# Binder design against a Chloroflexota MaoC-like protein

The target is a MaoC-like domain-containing protein from Chloroflexota.

Target sequence: MSKLTYQPRGRYFEQFEVGQQLATAARTITEADIVNFAGLSGDYNQIHTDADFAANYAFGQRIAHGLLVQSIATGLAVQSGIIEGTVLAFRELSAKFSLPIFIGDTIHVELEITETKALPRLGGGNINMKYAVYNQHGKAVQRGDWVMLIKSQSND

Starting minibinder: GIAERRARIAELRERIQARVRAGPDDPDQAREDIRDVIAFLRGQGELGEELAAQLEVDPEMTPEELEERLAEALVALQVIADLLAEEDQ

The two are predicted to dock like this:
Amino acid sequence: MSKLTYQPRGRYFEQFEVGQQLATAARTITEADIVNFAGLSGDYNQIHTDADFAANYAFGQRIAHGLLVQSIATGLAVQSGIIEGTVLAFRELSAKFSLPIFIGDTIHVELEITETKALPRLGGGNINMKYAVYNQHGKAVQRGDWVMLIKSQSND
Amino acid sequence: GIAERRARIAELRERIQARVRAGPDDPDQAREDIRDVIAFLRGQGELGEELAAQLEVDPEMTPEELEERLAEALVALQVIADLLAEEDQ
């Protein structure tokens, strides 16, 4: 018999309080990330995948998909431990895409808990998180809100 | 003409691309760059006037809002550049 059990680090609904803040670890966005996301999503727009086209277009080089950066942002939040294993549902997402991310840029996420609402019939509650994605220069490249249904700590 | 307009786009683009890539920025210089783009756009017909209106700056804009507006200015210049490329066909 196995004697080890996986122990996720996520906070239960009752452990969130409005005003709590967290910064994630940083992660560099690579060409491989963009290539893989284009393959996964089917979004092969030239601004993301054609270096010659992008060199002669608005930003002067390829840029990451806005949704790739968003996806990596949620991954950084998971890796912080705050929502690992306790998310019942990702209910709502808003995003404002303000600045491009270039290959080689490094991002991190800052979160603030803005609302908690108990939903006992759903086994937890909604947690509203305001997030911002920052680049290595401290500039916000994306901002928005996540609403996640987070499970309550079991009484059993 | 088209050549003059493309040259101006290239000049403005180069200045603003460097600013978008840089670390913390000078807000007064950012406003000046955005206003130069607005002035150019107003000379580009009805589409240019509409793009210029979207880029308006005011004294109460935060540095973050100005940085976003610089990125939007690059997109606006590209819209005109694409239009000029079609007219040159």

All structures and binding outcomes here are computed predictions, not laboratory measurements.

## Helices 1 and 4 at the target's Tyr57–Phe59 loop

The first candidate swaps binder Ala22 to Leu in helix 1 and Leu74 to Glu in helix 4. The Ala22 backbone hydrogen-bonds to target Lys139, and Leu74 rests against target Phe59. Computed binding goes down sharply, and no reliable complex emerges. A charge beside the aromatic ring is one plausible cause.

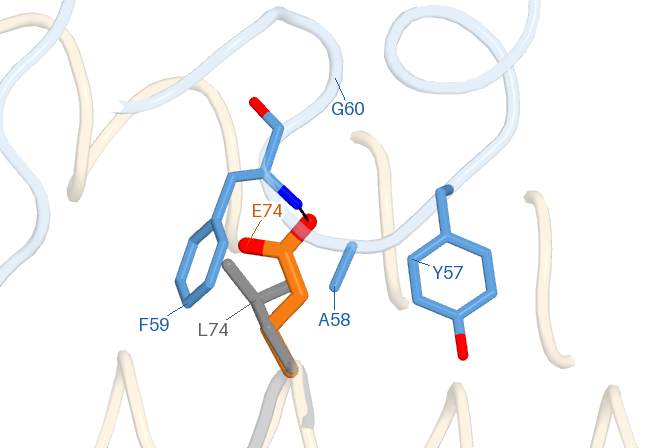
Binder Leu74 to Glu near target Phe59, with the old side chain gray, the new one orange and target residues blue. Here and below, any dashes link polar atoms that lie close in one sampled model; a bond that most other predictions lack is treated as absent in the text.

Next come Gln17 to His, Gly23 to Lys and Gln78 to Glu. The glutamines, in helices 1 and 4, hydrogen-bond to the target's Ala58 backbone, while loop residue Gly23 grazes target His137 and Lys139. Computed binding drops steeply. The binder's placement is uncertain, so contacts cannot explain the loss.

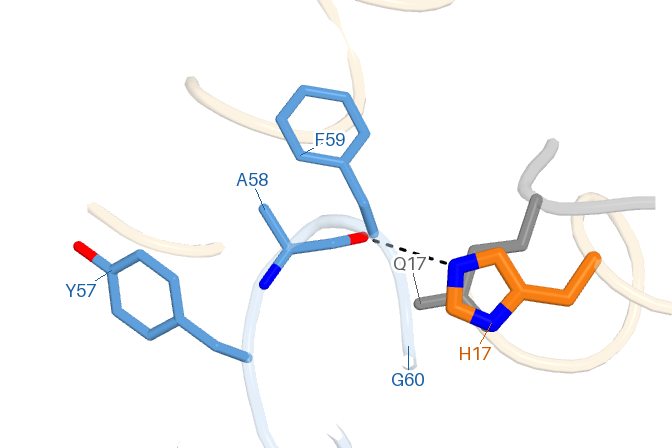
Binder Gln17 to His near target Ala58 and Phe59.

Gln78 to Glu recurs with Glu67 to Ala, at a helix 4 position lying against target Leu99 and Lys139. Computed binding goes down, with no dependable pose. Glutamate lacks glutamine's hydrogen-bond donor, which may matter at target Ala58.

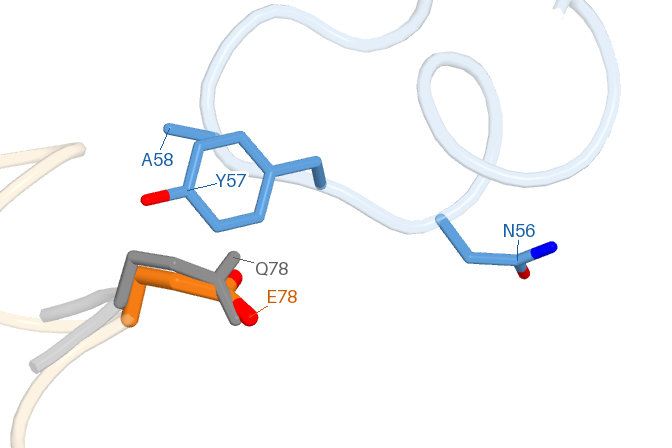
Binder Gln78 to Glu near target Tyr57 and Ala58.

Another candidate pairs Glu68 to Gly with Gln78 to Ile. Glu68 forms a salt bridge with target Lys96, and Gln78 lies along target Tyr57 and Ala58. Computed binding falls. The pose is unresolved, but glycine cannot keep the bridge and may loosen helix 4.

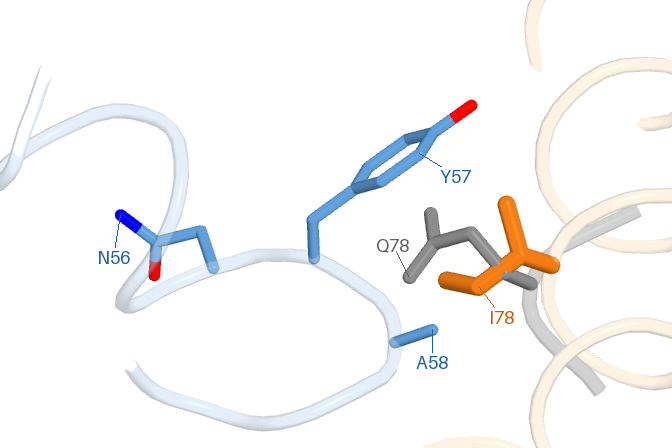
Binder Gln78 to Ile near target Tyr57 and Ala58.

## Around target Lys139 and Tyr57

Arg19 to Phe, Glu67 to Tyr and Val75 to Leu arrive together. The Arg19 backbone hydrogen-bonds to target Lys139, Glu67 touches target Leu99 and Lys139, and Val75 meets target Phe59. Computed binding goes up substantially, and this candidate becomes the parent.

Tyr67 lies against target Lys139, Leu75 stays on target Phe59, and Phe19 has no lasting contact. The binder's Ala22 backbone gains a hydrogen bond to target His137, while binder Glu64 loses its packing against target Arg143. The ring may suit lysine's hydrocarbon stem, and leucine may cover Phe59 better, but no single swap can be credited.

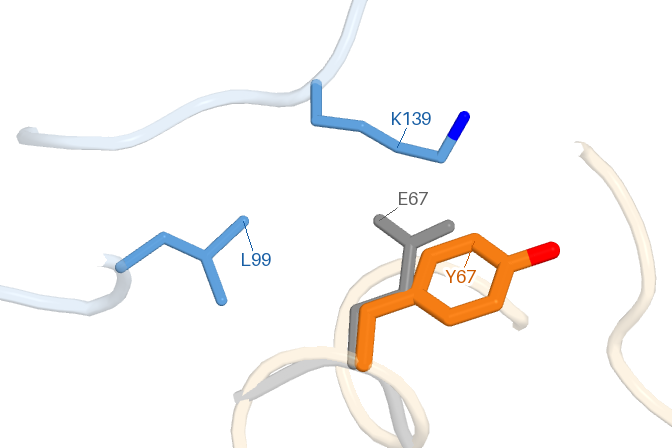
Binder Glu67 to Tyr near target Leu99 and Lys139.

On this parent, the swaps are Gly23 to Glu and, in helix 4, Asp82 to Glu. The Gly23 backbone hydrogen-bonds to target Lys139, and Asp82 to target Tyr57. A large fall in computed binding follows. Those bonds survive and Glu23 adds a bond to target Asn135, but binder residues 20 to 22 lose contacts with target Pro100, Phe102 and His137. A side chain at position 23 may displace the end of helix 1.

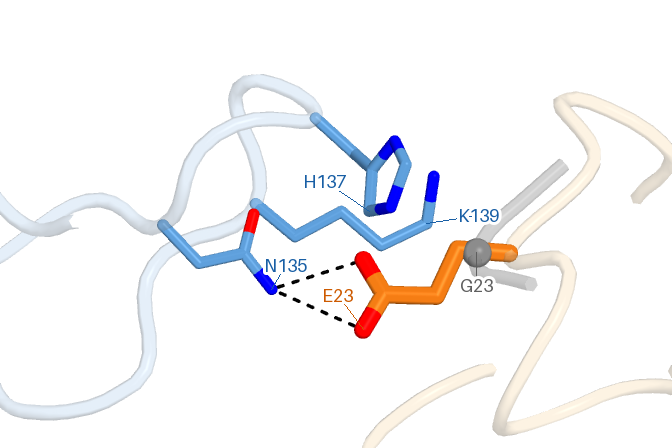
Binder Gly23 to Glu near target Asn135, His137 and Lys139.

The next candidate carries Arg13 to Lys in helix 1 and Leu83 to Glu in helix 4. Arg13 only brushes target Asn56, Tyr57 and Ala58, and Leu83 has no stable target partner. Computed binding goes up, making this the parent. Lys13 hydrogen-bonds to the target's Tyr57 backbone, while Glu83 remains unengaged. The new bond is a likely contributor, though the swaps are not separated.

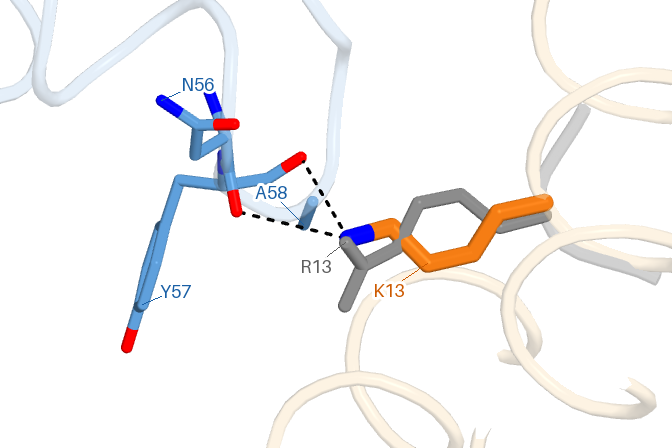
Binder Arg13 to Lys near target Asn56, Tyr57 and Ala58.

Gly23 to Lys is then combined with Glu68 to Tyr. In the parent, Gly23 bonds to target Lys139, and Glu68 bridges to target Lys96 and touches Ser98. Computed binding declines steeply, leaving no trustworthy pose. Adding positive charge and removing negative charge near target lysines may be responsible.

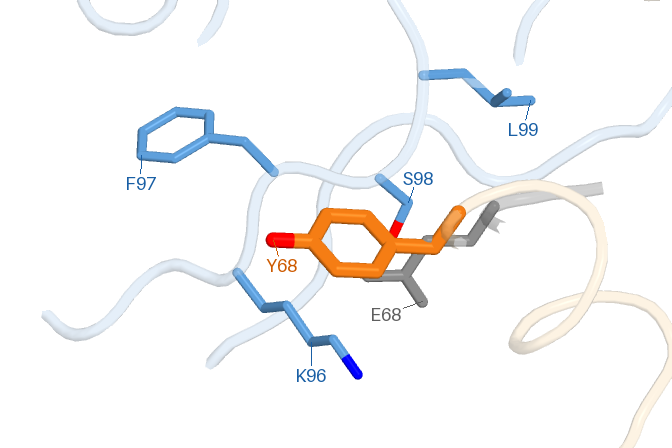
Binder Glu68 to Tyr near target Lys96 and Ser98.

Gly23 to Lys also appears with Tyr67 to Leu and Gln78 to Glu. Gly23 and Tyr67 engage target Lys139, and Gln78 bonds to target Ala58. Computed binding ends far below the parent's. Without a credible pose, the cause stays open.

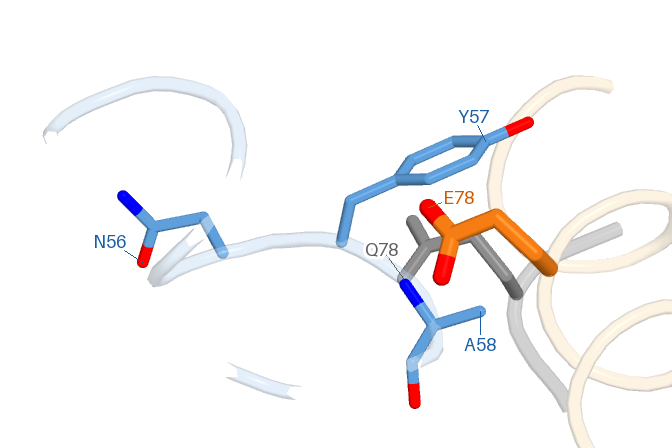
Binder Gln78 to Glu near target Asn56, Tyr57 and Ala58.

## Helix 1 and the adjoining loop

The following candidate swaps Gln17 to Ile and Pro24 to Trp. Gln17 hydrogen-bonds to the target backbone at Tyr57 and Ala58 and touches Phe59, while the Pro24 backbone bonds to target Lys139. Computed binding goes down markedly. Trp24 keeps its backbone bond, but Ile17 retains only the Phe59 contact, suggesting that packing cannot replace the amide's hydrogen bonds.

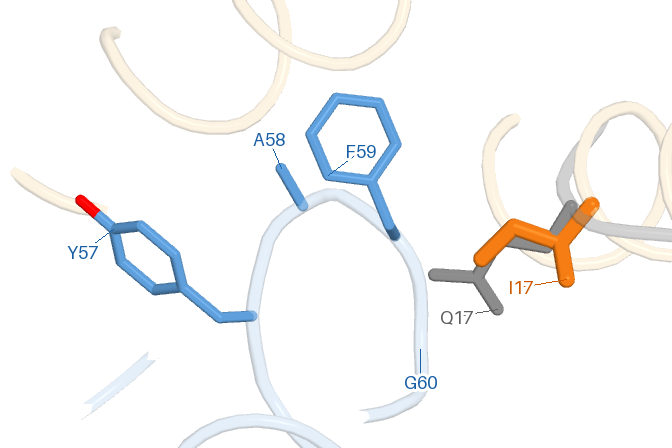
Binder Gln17 to Ile near target Tyr57, Ala58 and Phe59.

Gln17 to Ser accompanies Ala22 to His, altering that same glutamine and a residue whose backbone bonds to target His137. The result is a large drop in computed binding. Ser17 hardly reaches target Phe59, His22 makes no persistent contact, and binder Pro24 loses its bond to target Lys139. Serine is polar but probably too short.

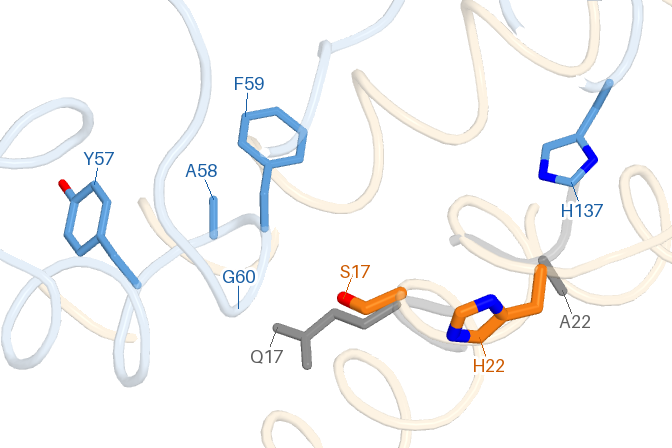
Binder Gln17 to Ser and Ala22 to His near target Phe59 and His137.

Gln17 to Leu and Gly23 to Ala change residues bonded to the target's Tyr57–Ala58 backbone and Lys139, respectively. Computed binding falls sharply. Leu17 touches target Phe59 without hydrogen bonding. Ala23 keeps its bond and meets target His137, but its neighbours Ala22 and Pro24 lose their backbone bonds. The missing amide, crowding by the added methyl, or both may be at fault.

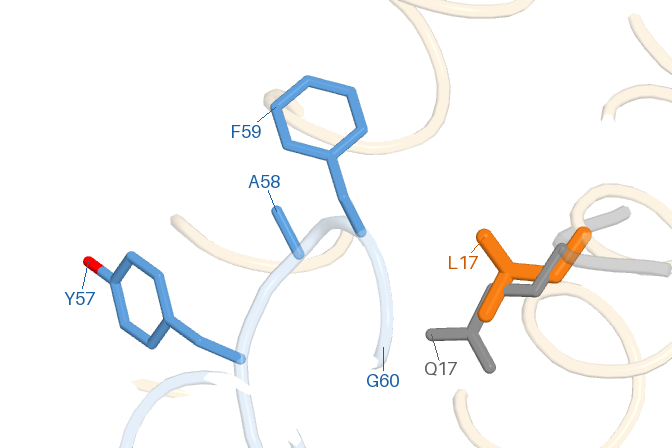
Binder Gln17 to Leu near target Tyr57, Ala58 and Phe59.

## Helix 4 and binder position 13

A further candidate combines Tyr67 to Trp, Leu74 to Ile and Leu75 to Gly. Tyr67 rests on target Lys139, and the leucines on target Phe59. Computed binding goes down heavily. Trp67 reaches target Leu99 and Lys139, and Ile74 meets target Ala58 and Phe59, but Gly75 loses contact. Glycine plausibly leaves Phe59 less covered and weakens the helix.

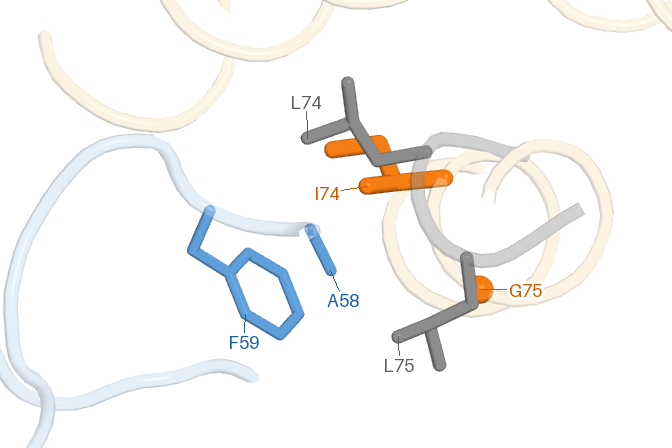
Binder Leu74 to Ile and Leu75 to Gly near target Ala58 and Phe59.

Lys13 to Arg comes with Gly23 to Asn and Tyr67 to Gln. Lys13 bonds to the target's Tyr57 backbone, and the others engage target Lys139. Computed binding is much lower. Arg13 only skims the target, Asn23 bonds to target Lys139, and Gln67 touches target Leu99 and Lys139. Binder Arg21, Ala22 and Pro24 lose their backbone bonds, again suggesting a disturbed loop.

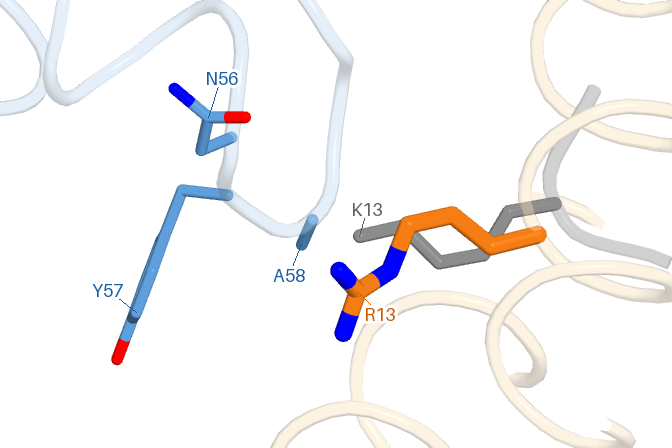
Binder Lys13 to Arg near target Asn56, Tyr57 and Ala58.

With Lys13 to Leu and Tyr67 to Arg, the partners of target Tyr57 and Lys139 change again. Computed binding drops greatly, and the binder cannot be placed reliably. Leucine's side chain cannot hydrogen-bond, and arginine may repel target Lys139.

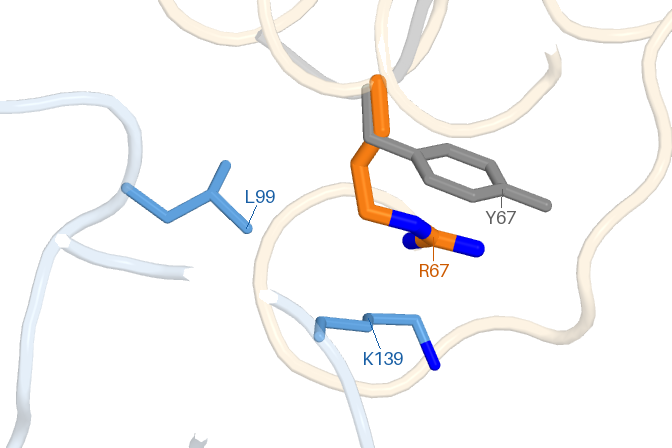
Binder Tyr67 to Arg near target Leu99 and Lys139.

Next are Lys13 to Asn, Gly23 to Lys and Glu64 to Gln. Lys13 and Gly23 bond to target Tyr57 and Lys139, and Glu64 forms a salt bridge with target Arg143. Computed binding decreases steeply. Asn13 disengages, and Gln64 trades the bridge for a hydrogen bond to the target's Ala140 backbone. Lys23 leans on target His137, which loses its bonds to binder Arg21 and Ala22. Any of these losses could contribute.

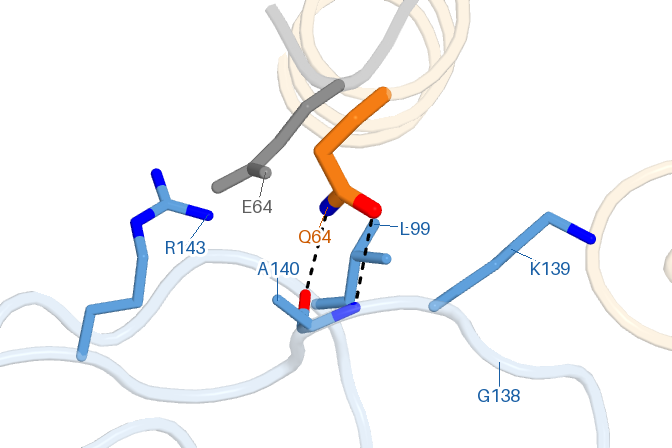
Binder Glu64 to Gln near target Ala140 and Arg143.

Gln17 to Leu, Tyr67 to Gln and Glu68 to Tyr alter the partners of the target's Tyr57–Phe59 loop, Lys139 and Lys96, respectively. Computed binding goes down by a wide margin. Leu17 keeps only its packing, Gln67 touches target Leu99 and Lys139, and Tyr68 meets target Ser98 and Leu99 and bonds to the Ala140 backbone. Binder Arg21 gains a salt bridge to target Asp105. These gains apparently cannot offset the lost hydrogen bonds and Lys96 bridge.

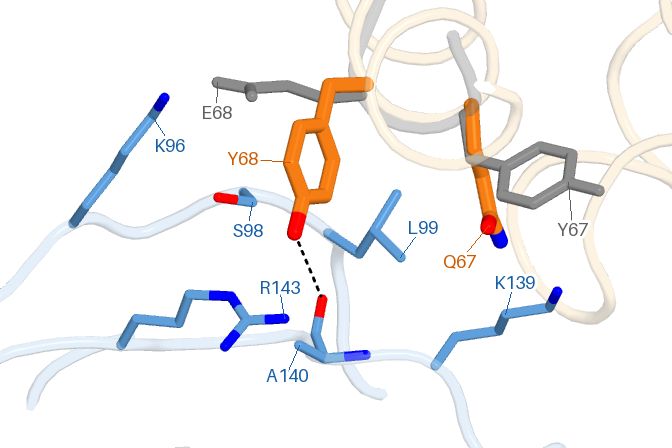
Binder Glu68 to Tyr and Tyr67 to Gln near target Lys96, Leu99, Lys139 and Ala140.

Glu64 to Asp is paired with Gln78 to Met. Glu64 bridges to target Arg143, and Gln78 touches target Tyr57 and bonds to the Ala58 backbone. Computed binding falls a long way. Asp64 keeps the bridge, while Met78 preserves the packing without the hydrogen bond. That bond is the likelier cause, though the shorter acid may also matter.

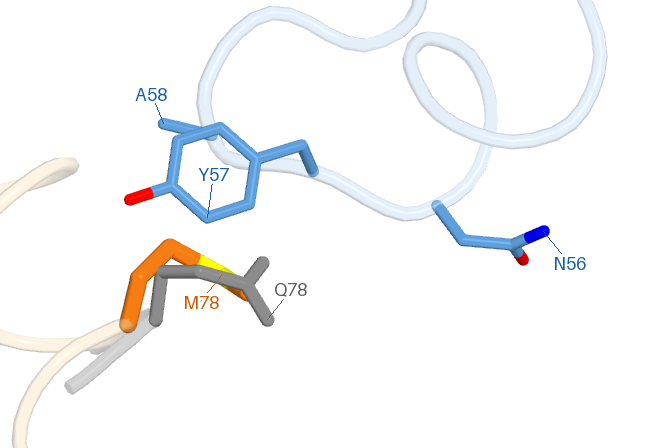
Binder Gln78 to Met near target Tyr57 and Ala58.

## The whole interface

The best design carries Arg13 to Lys, Arg19 to Phe, Glu67 to Tyr, Val75 to Leu and Leu83 to Glu. Its computed binding is far above the starting design's, and its interface is confidently predicted.

Final sequence: GIAERRARIAELKERIQAFVRAGPDDPDQAREDIRDVIAFLRGQGELGEELAAQLEVDPEMTPEELYERLAEALLALQVIADELAEEDQ

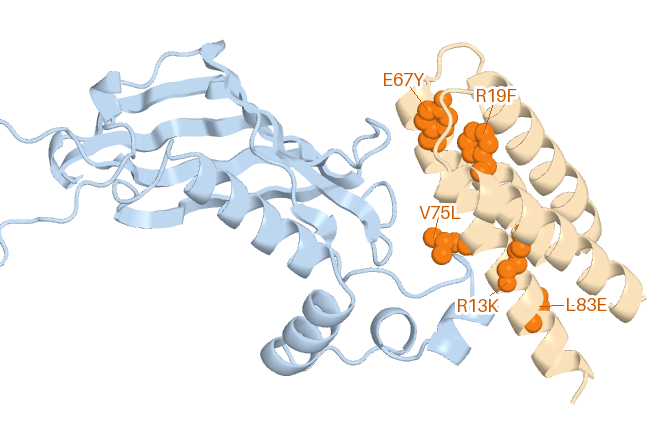
The final complex, with the target pale blue, the binder pale orange and side chains that differ from the start as orange spheres.

Every candidate combines swaps, so preferences at single positions are inferences. At the target's Tyr57–Phe59 loop, the predictions favor hydrogen-bond donors that reach the backbone, namely binder Lys13, Gln17 and Gln78, with binder Asp82 bonding to target Tyr57. They also favor nonpolar cover, from binder Leu74 and Leu75 on target Phe59 and binder Val20 on target Pro100 and Phe102.

At target His137 and Lys139, the favored arrangement uses the backbone of binder residues 21 to 24, with glycine at 23 and Tyr67 against the lysine. Binder Glu64 and Glu68 supply negative charge for target Arg143 and Lys96.

The predictions argue against replacing the binder's amides at 17 and 78, adding a side chain at 23, removing the acids at 64 and 68, or placing charge or glycine at the leucine sites facing target Phe59.